Researcher: The target is the regulatory protein RecX from an unclassified Prevotella, possibly just one domain of it: MREISEEKALALLATECSKAEHCSGEMMQKMEKWGLSADARQRVLCRLVDDRYVDDRRFATLFVRDKLKFNKWGRRKIAEAMWQKRIPADIQGEALAVISDDDYAEVLAPLLKAKARSVKGSSDYERSMKLVKYALGRGFDMQVIRRCLGDASVQDIDDYDS

The starting minibinder is: MTKDEKLAKKFGSKYFNNYSVLSTKFLKAMLKQLEDAAEARGKPFTKSEQKLYDLIKAILEIR

Folding the sequences together gives this model.
Amino acid sequence: MREISEEKALALLATECSKAEHCSGEMMQKMEKWGLSADARQRVLCRLVDDRYVDDRRFATLFVRDKLKFNKWGRRKIAEAMWQKRIPADIQGEALAVISDDDYAEVLAPLLKAKARSVKGSSDYERSMKLVKYALGRGFDMQVIRRCLGDASVQDIDDYDS
Amino acid sequence: MTKDEKLAKKFGSKYFNNYSVLSTKFLKAMLKQLEDAAEARGKPFTKSEQKLYDLIKAILEIR
């Protein structure tokens, strides 16, 4: 297997970072696949950070906003995605804290309204349960879902262990 | 006051809400990551890591 040099890795990664925002975890994952040693990966990452190509706080702030606004993800799905990208837990917490329950509800409410037009069920309860499952699948939590659907239809639902 | 409300007051409601909604499996994975990272660097948790660890432990204890 041919090894990529530190110089070529830096140039390729800097080019990728100039095109789109990336986090340190993404860069490390790529260098691991390229077969760079641990020391080489760290040196390249330090250069990317020093030159401002990579900044995990900057990345996480934009990531949370973009995933909510454009992908319509709830905070559970956003948090899991940041974990997979190796974002440090404290940086994840800082980024998530900027977004309020109202912000999540503002995104979820029209999705539920649109979904309700196609949901079938013999009772209001059955239809509401299908809407809850839809919202949970997009990563929204029950606190936000209850605000969008009203208290009577979802009061009994507990999803902490799913 | 419920146990959830006590924890939200102790840690801050926005911070608490962001983690209390995550699955038990995922919260346990986060604890392990924090423990493994501290062990790998040979140093104790930072203040922010300790706060998060304590919060996750407390959430798991009331489930």

Modeller: All structures and binding effects here are computed predictions, with no experimental measurements behind them.

Researcher: The first candidate makes two edits in the binder's second helix, tyrosine 15 to serine and tyrosine 19 to leucine. What happens?

Modeller: Predicted affinity rises sharply, and this candidate becomes the incumbent. The starting design has no reliable placement on the target, and this one does. Yet Ser15 only grazes the target's Ala97, and Leu19 its Leu96. Removing bulky rings may let the helix settle closer, but neither edit can be credited alone.

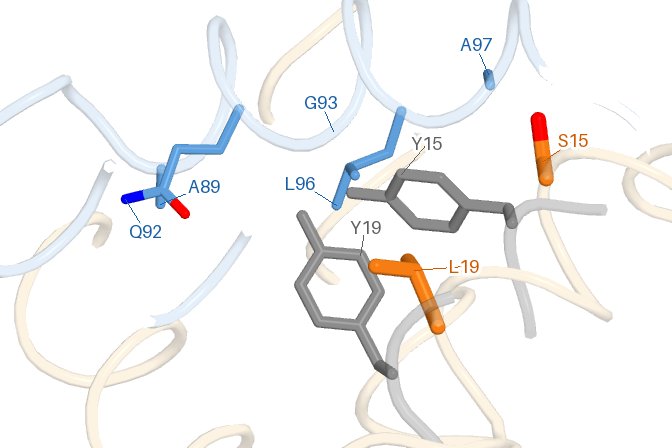
Tyrosine 15 to serine and tyrosine 19 to leucine near the target's Leu96 and Ala97, with old side chains gray, new ones orange and target residues blue. Only one of the repeated predictions is pictured each time, with dashes for its possible hydrogen bonds; the text counts only contacts that most of the models share.

Researcher: What about leucine 22 to valine, in the loop after that helix?

Modeller: It is predicted to diminish binding greatly. Leu22 rests against the target's Arg76 and Ala79, whereas with valine the binder finds no dependable position. Valine is also hydrophobic, but it is shorter and branches nearer the backbone, so it probably cannot fill the same space.

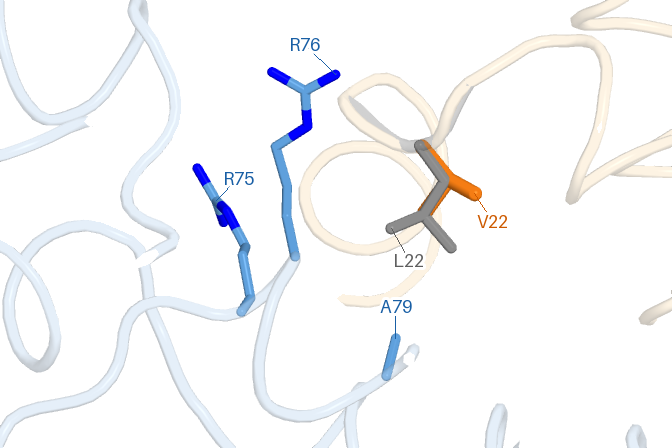
Leucine 22 to valine, overlaid on the earlier pose beside the target's Arg75, Arg76 and Ala79.

Researcher: And next door, valine 21 to histidine?

Modeller: Predicted affinity falls steeply. Val21 nestles against the target's Arg75, Asp141 and Gln143, while its backbone hydrogen-bonds to Arg76. With histidine, the binder's placement becomes uncertain. Despite the polar surroundings, a larger ring may crowd the site and displace that backbone bond.

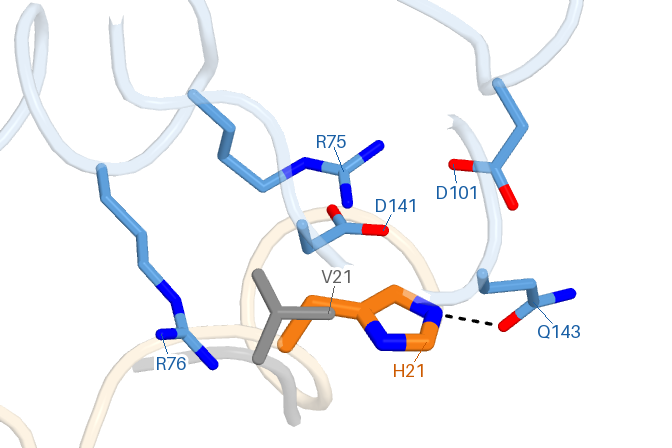
Valine 21 to histidine, with the target's Arg75, Arg76, Asp141 and Gln143.

Researcher: How does leucine 22 to glutamate fare?

Modeller: This edit is predicted to diminish binding severely. The packing on the target's Arg76 and Ala79 gives way to no clear arrangement at all. An acid could in principle pair with arginine, but taken with valine, the result suggests this spot needs both leucine's reach and its nonpolar surface.

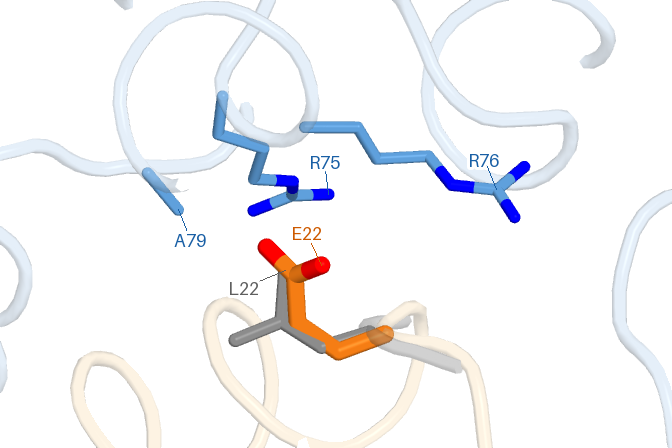
Leucine 22 to glutamate, superimposed on the earlier pose near the target's Arg75, Arg76 and Ala79.

Researcher: In the third helix, what does alanine 29 to methionine do?

Modeller: Predicted affinity falls a long way. Ala29 sits against the target's Trp83, while Met29 merely brushes Gln84, and the binder shifts. Its Lys14 loses hold of the target's Val98 and Ser100, and its Asn18 loses a hydrogen bond to Arg75. New contacts with the target's Ala89, Trp83 and Glu80 do not make up for this. There is probably room for only a small side chain against the tryptophan.

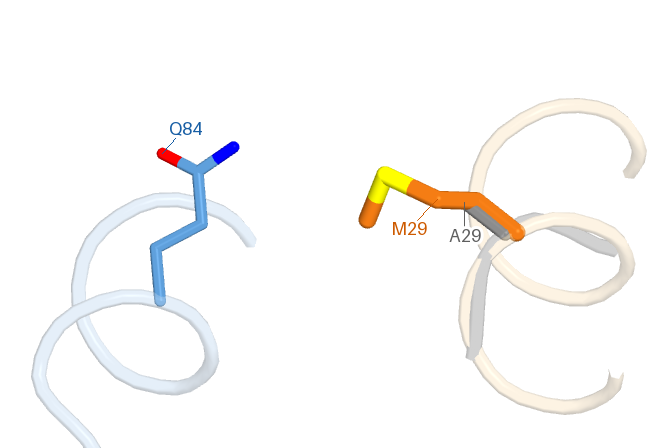
Alanine 29 to methionine near the target's Gln84, with the old binder laid onto the new pose.

Researcher: Suppose we combine asparagine 17 to tryptophan with phenylalanine 26 to tyrosine.

Modeller: The pair is predicted to diminish binding substantially. Position 17, in the second helix, trades contact with the target's Asp101 for Gln143. In the third helix, Phe26 lies on the target's Ala79, Glu80 and Trp83. Tyr26 loses Glu80 but adds hydrogen bonds to Gln92 and the backbone of Ala79. Extra hydrogen bonds need not mean a better design, though these contacts don't reveal which edit does the harm.

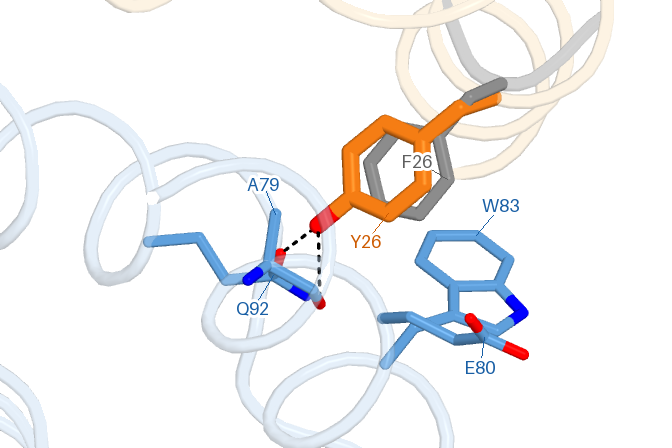
Phenylalanine 26 to tyrosine, with the target's Ala79, Glu80, Trp83 and Gln92.

Researcher: What about lysine 14 to leucine, in the second helix?

Modeller: There is a large fall in predicted affinity. Lys14 hydrogen-bonds to the backbone of the target's Val98 and leans on Ser100, while the leucine version has no convincing docked position. Leucine's side chain cannot donate a hydrogen bond, so an anchor is probably lost.

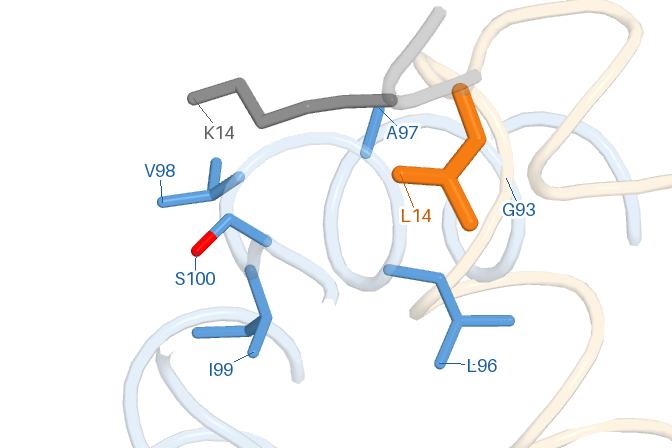
Lysine 14 to leucine, overlaid on the earlier pose by the target's Ala97, Val98, Ile99 and Ser100.

Researcher: And threonine 24 to lysine, in the third helix?

Modeller: Predicted affinity falls heavily. Thr24 just skims the target's Asp161, and Lys24 skims both Tyr160 and Asp161. No salt bridge appears, and such faint contacts don't explain the loss.

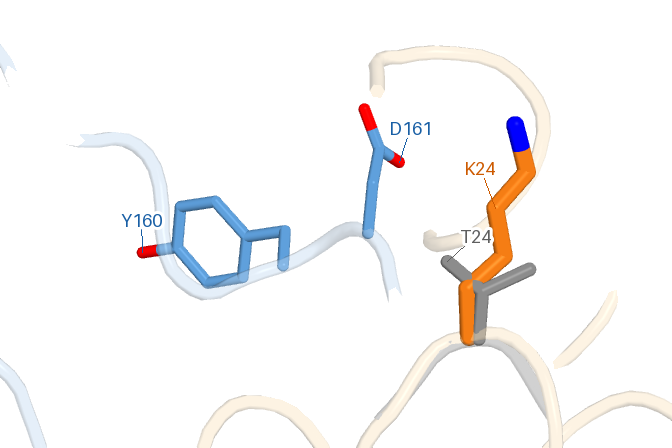
Threonine 24 to lysine near the target's Tyr160 and Asp161, with the old binder placed on the new pose.

Researcher: In the fourth helix, what comes of glutamate 49 to glutamine?

Modeller: It is predicted to boost binding, and the new incumbent carries it along with Ser15 and Leu19. Glu49 presses on the target's Asp90, putting two negative charges close together. Glutamine keeps that packing and adds a hydrogen bond to Asp90. Removing the repulsion while preserving the shape is the likely benefit.

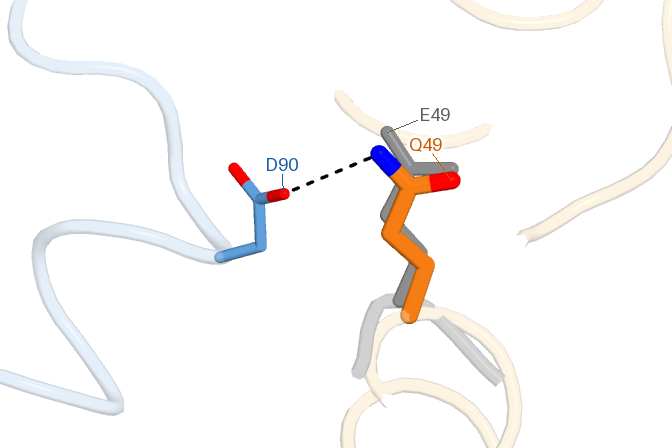
Glutamate 49 to glutamine beside the target's Asp90.

Researcher: How about asparagine 18 to phenylalanine together with alanine 29 to asparagine?

Modeller: Predicted affinity falls drastically. Asn18, in the second helix, hydrogen-bonds to the target's Arg75 and the backbones of Leu96 and Ile99, and also rests on Leu96. Ala29 meets Trp83. After the edits, no placement is trustworthy. Phenylalanine cannot make those side-chain bonds, and asparagine may crowd the tryptophan, so either could be responsible.

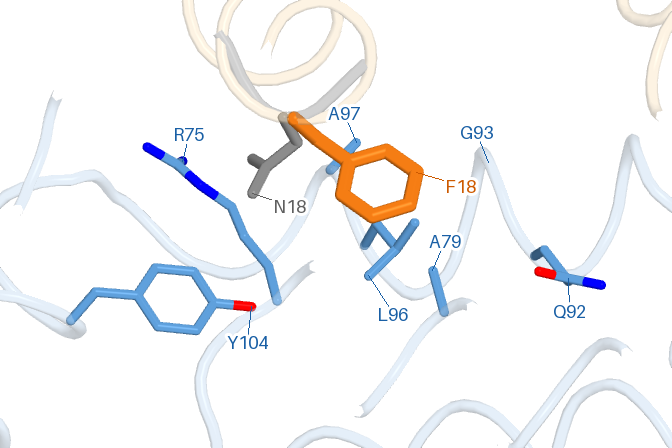
Asparagine 18 to phenylalanine, overlaid on the earlier pose among the target's Arg75, Leu96, Ala97 and Tyr104.

Researcher: What does leucine 22 to valine do now that the binder has Gln49?

Modeller: Again it is predicted to diminish binding greatly. Leucine's fit against the target's Arg76 and Ala79 is lost, and the binder's position is unresolved. Relieving a repulsion elsewhere apparently cannot compensate.

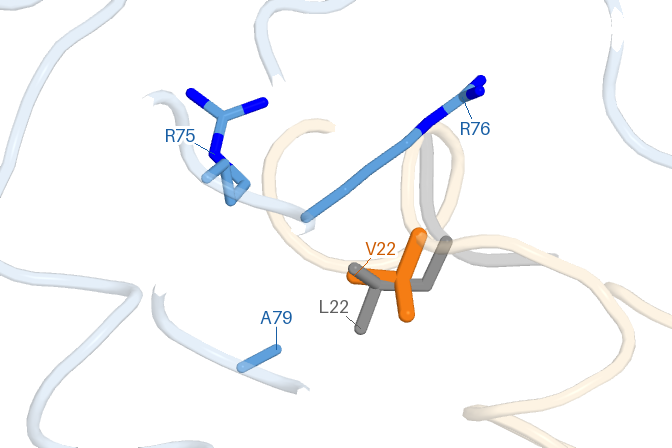
Leucine 22 to valine, with the target's Arg75, Arg76 and Ala79.

Researcher: Take asparagine 18 to tyrosine with arginine 63 to phenylalanine, at the binder's tail.

Modeller: Together they make predicted affinity fall sharply. The incumbent has Asn18's hydrogen bonds and Arg63 against the target's Tyr160, but this candidate has no reliable fit. Tyrosine's hydroxyl sits at the far end of a large ring and probably cannot stand in for a compact amide. Still, the effect of position 18 is not isolated.

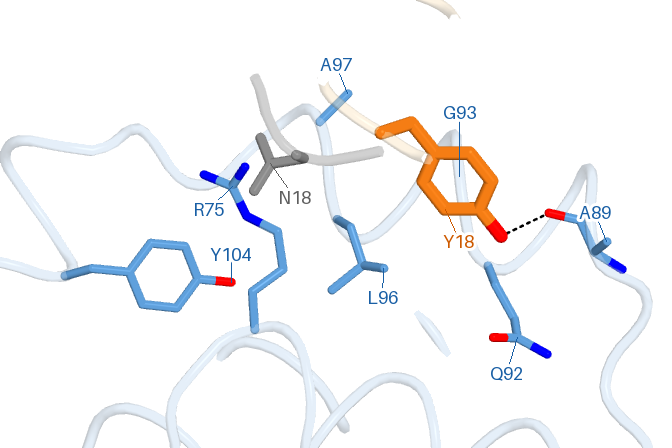
Asparagine 18 to tyrosine, with the target's Arg75, Leu96, Ala97 and Tyr104.

Researcher: And arginine 63 to tyrosine alone?

Modeller: That is predicted to diminish binding. Arg63 lies against the target's Tyr160, whereas Tyr63 makes no lasting contact. Arginine's long, positive side chain may suit the target's acidic tail better than an aromatic ring does.

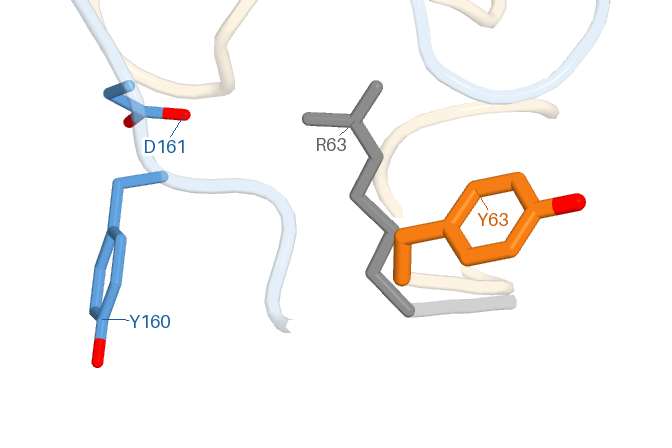
Arginine 63 to tyrosine near the target's Tyr160 and Asp161.

Researcher: What about serine 23 to isoleucine plus arginine 63 to alanine?

Modeller: Predicted affinity falls by a wide margin. Ser23, in the loop beside Leu22, lightly touches the target's Arg76 and Tyr160, and Arg63 also meets Tyr160. The edited binder has no well-defined position. Isoleucine might distort the loop, and alanine gives up arginine's reach, but their effects cannot be separated.

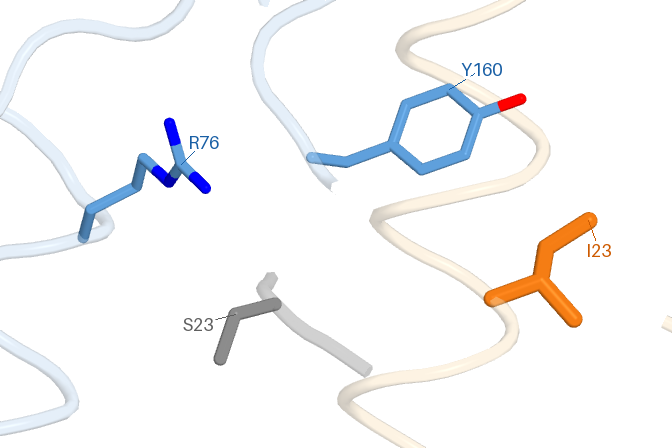
Serine 23 to isoleucine, superimposed on the earlier pose near the target's Arg76 and Tyr160.

Researcher: Back in the third helix, how does glutamine 33 to glutamate do?

Modeller: Predicted affinity is essentially unchanged, so the incumbent keeps glutamine. Both residues lie against the target's Trp83 and hydrogen-bond to the backbone of Ala89. Their shared shape seems to matter more here than charge.

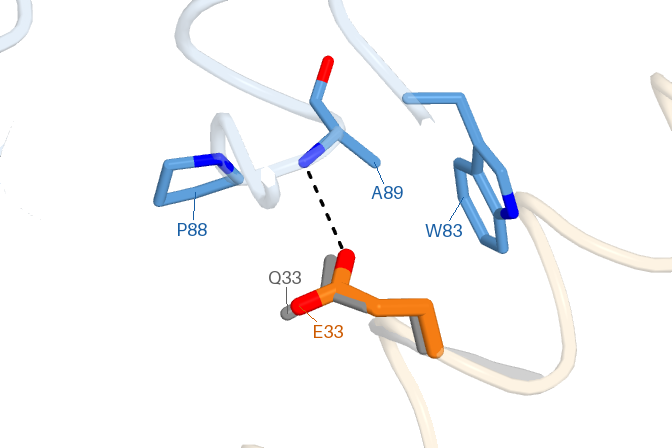
Glutamine 33 to glutamate, with the target's Trp83, Pro88 and Ala89.

Researcher: And leucine 52 to alanine, in the fourth helix?

Modeller: Predicted affinity rises, and the edit is kept. Leu52 touches the target's Ala89 and Asp90, and alanine retains only Asp90. The binder's Ser48 now packs against Asp90 and hydrogen-bonds to both it and Arg57. Trimming leucine may let the helix seat more favorably. Gln49 loses its hydrogen bond to Asp90, and Arg63 leaves Tyr160, so neither contact appears essential.

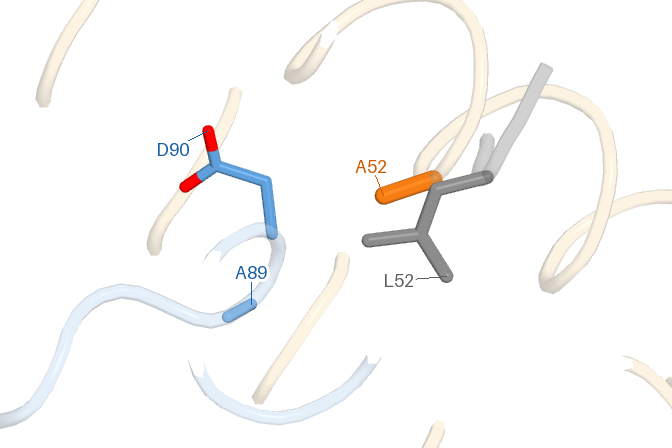
Leucine 52 to alanine beside the target's Ala89 and Asp90.

Researcher: Which design comes out best overall?

Modeller: This incumbent, with Ser15, Leu19, Gln49 and Ala52. Its modelled interface is confident, and its predicted affinity is far above the starting design's. Its sequence is: MTKDEKLAKKFGSKSFNNLSVLSTKFLKAMLKQLEDAAEARGKPFTKSQQKAYDLIKAILEIR

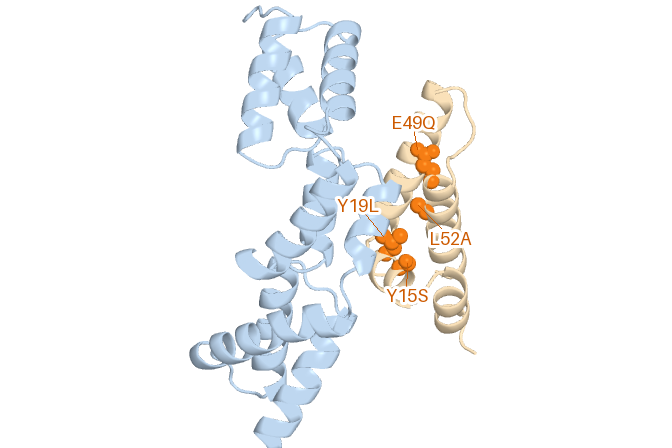
The whole final complex, with the target pale blue, the binder pale orange and side chains that differ from the start as orange spheres.

Researcher: What does this target want from a binder?

Modeller: The predictions favor polar anchors in the binder's second helix: Lys14 for the backbone of the target's Val98, and a compact amide at 18 for Arg75 and the backbones of Leu96 and Ile99. In the loop, they favor Val21 and Leu22, nonpolar side chains closely fitted around the target's Arg75, Arg76 and Ala79.

In the third helix, the binder's Phe26, a small Ala29 and either glutamine or glutamate at 33 cover the target's Trp83, while Met30 and Leu34 meet Ala89. Facing the target's Asp90, uncharged residues are favored: Ser48 to hydrogen-bond, glutamine at 49 and a small alanine at 52.

The predictions argue against an acid at 49, extra bulk at 21, 29 or 52, valine or glutamate at 22, leucine at 14, lysine at 24 and tyrosine at 63. On evidence from paired edits only, they also disfavor aromatic rings at 18 and keeping both tyrosines at 15 and 19.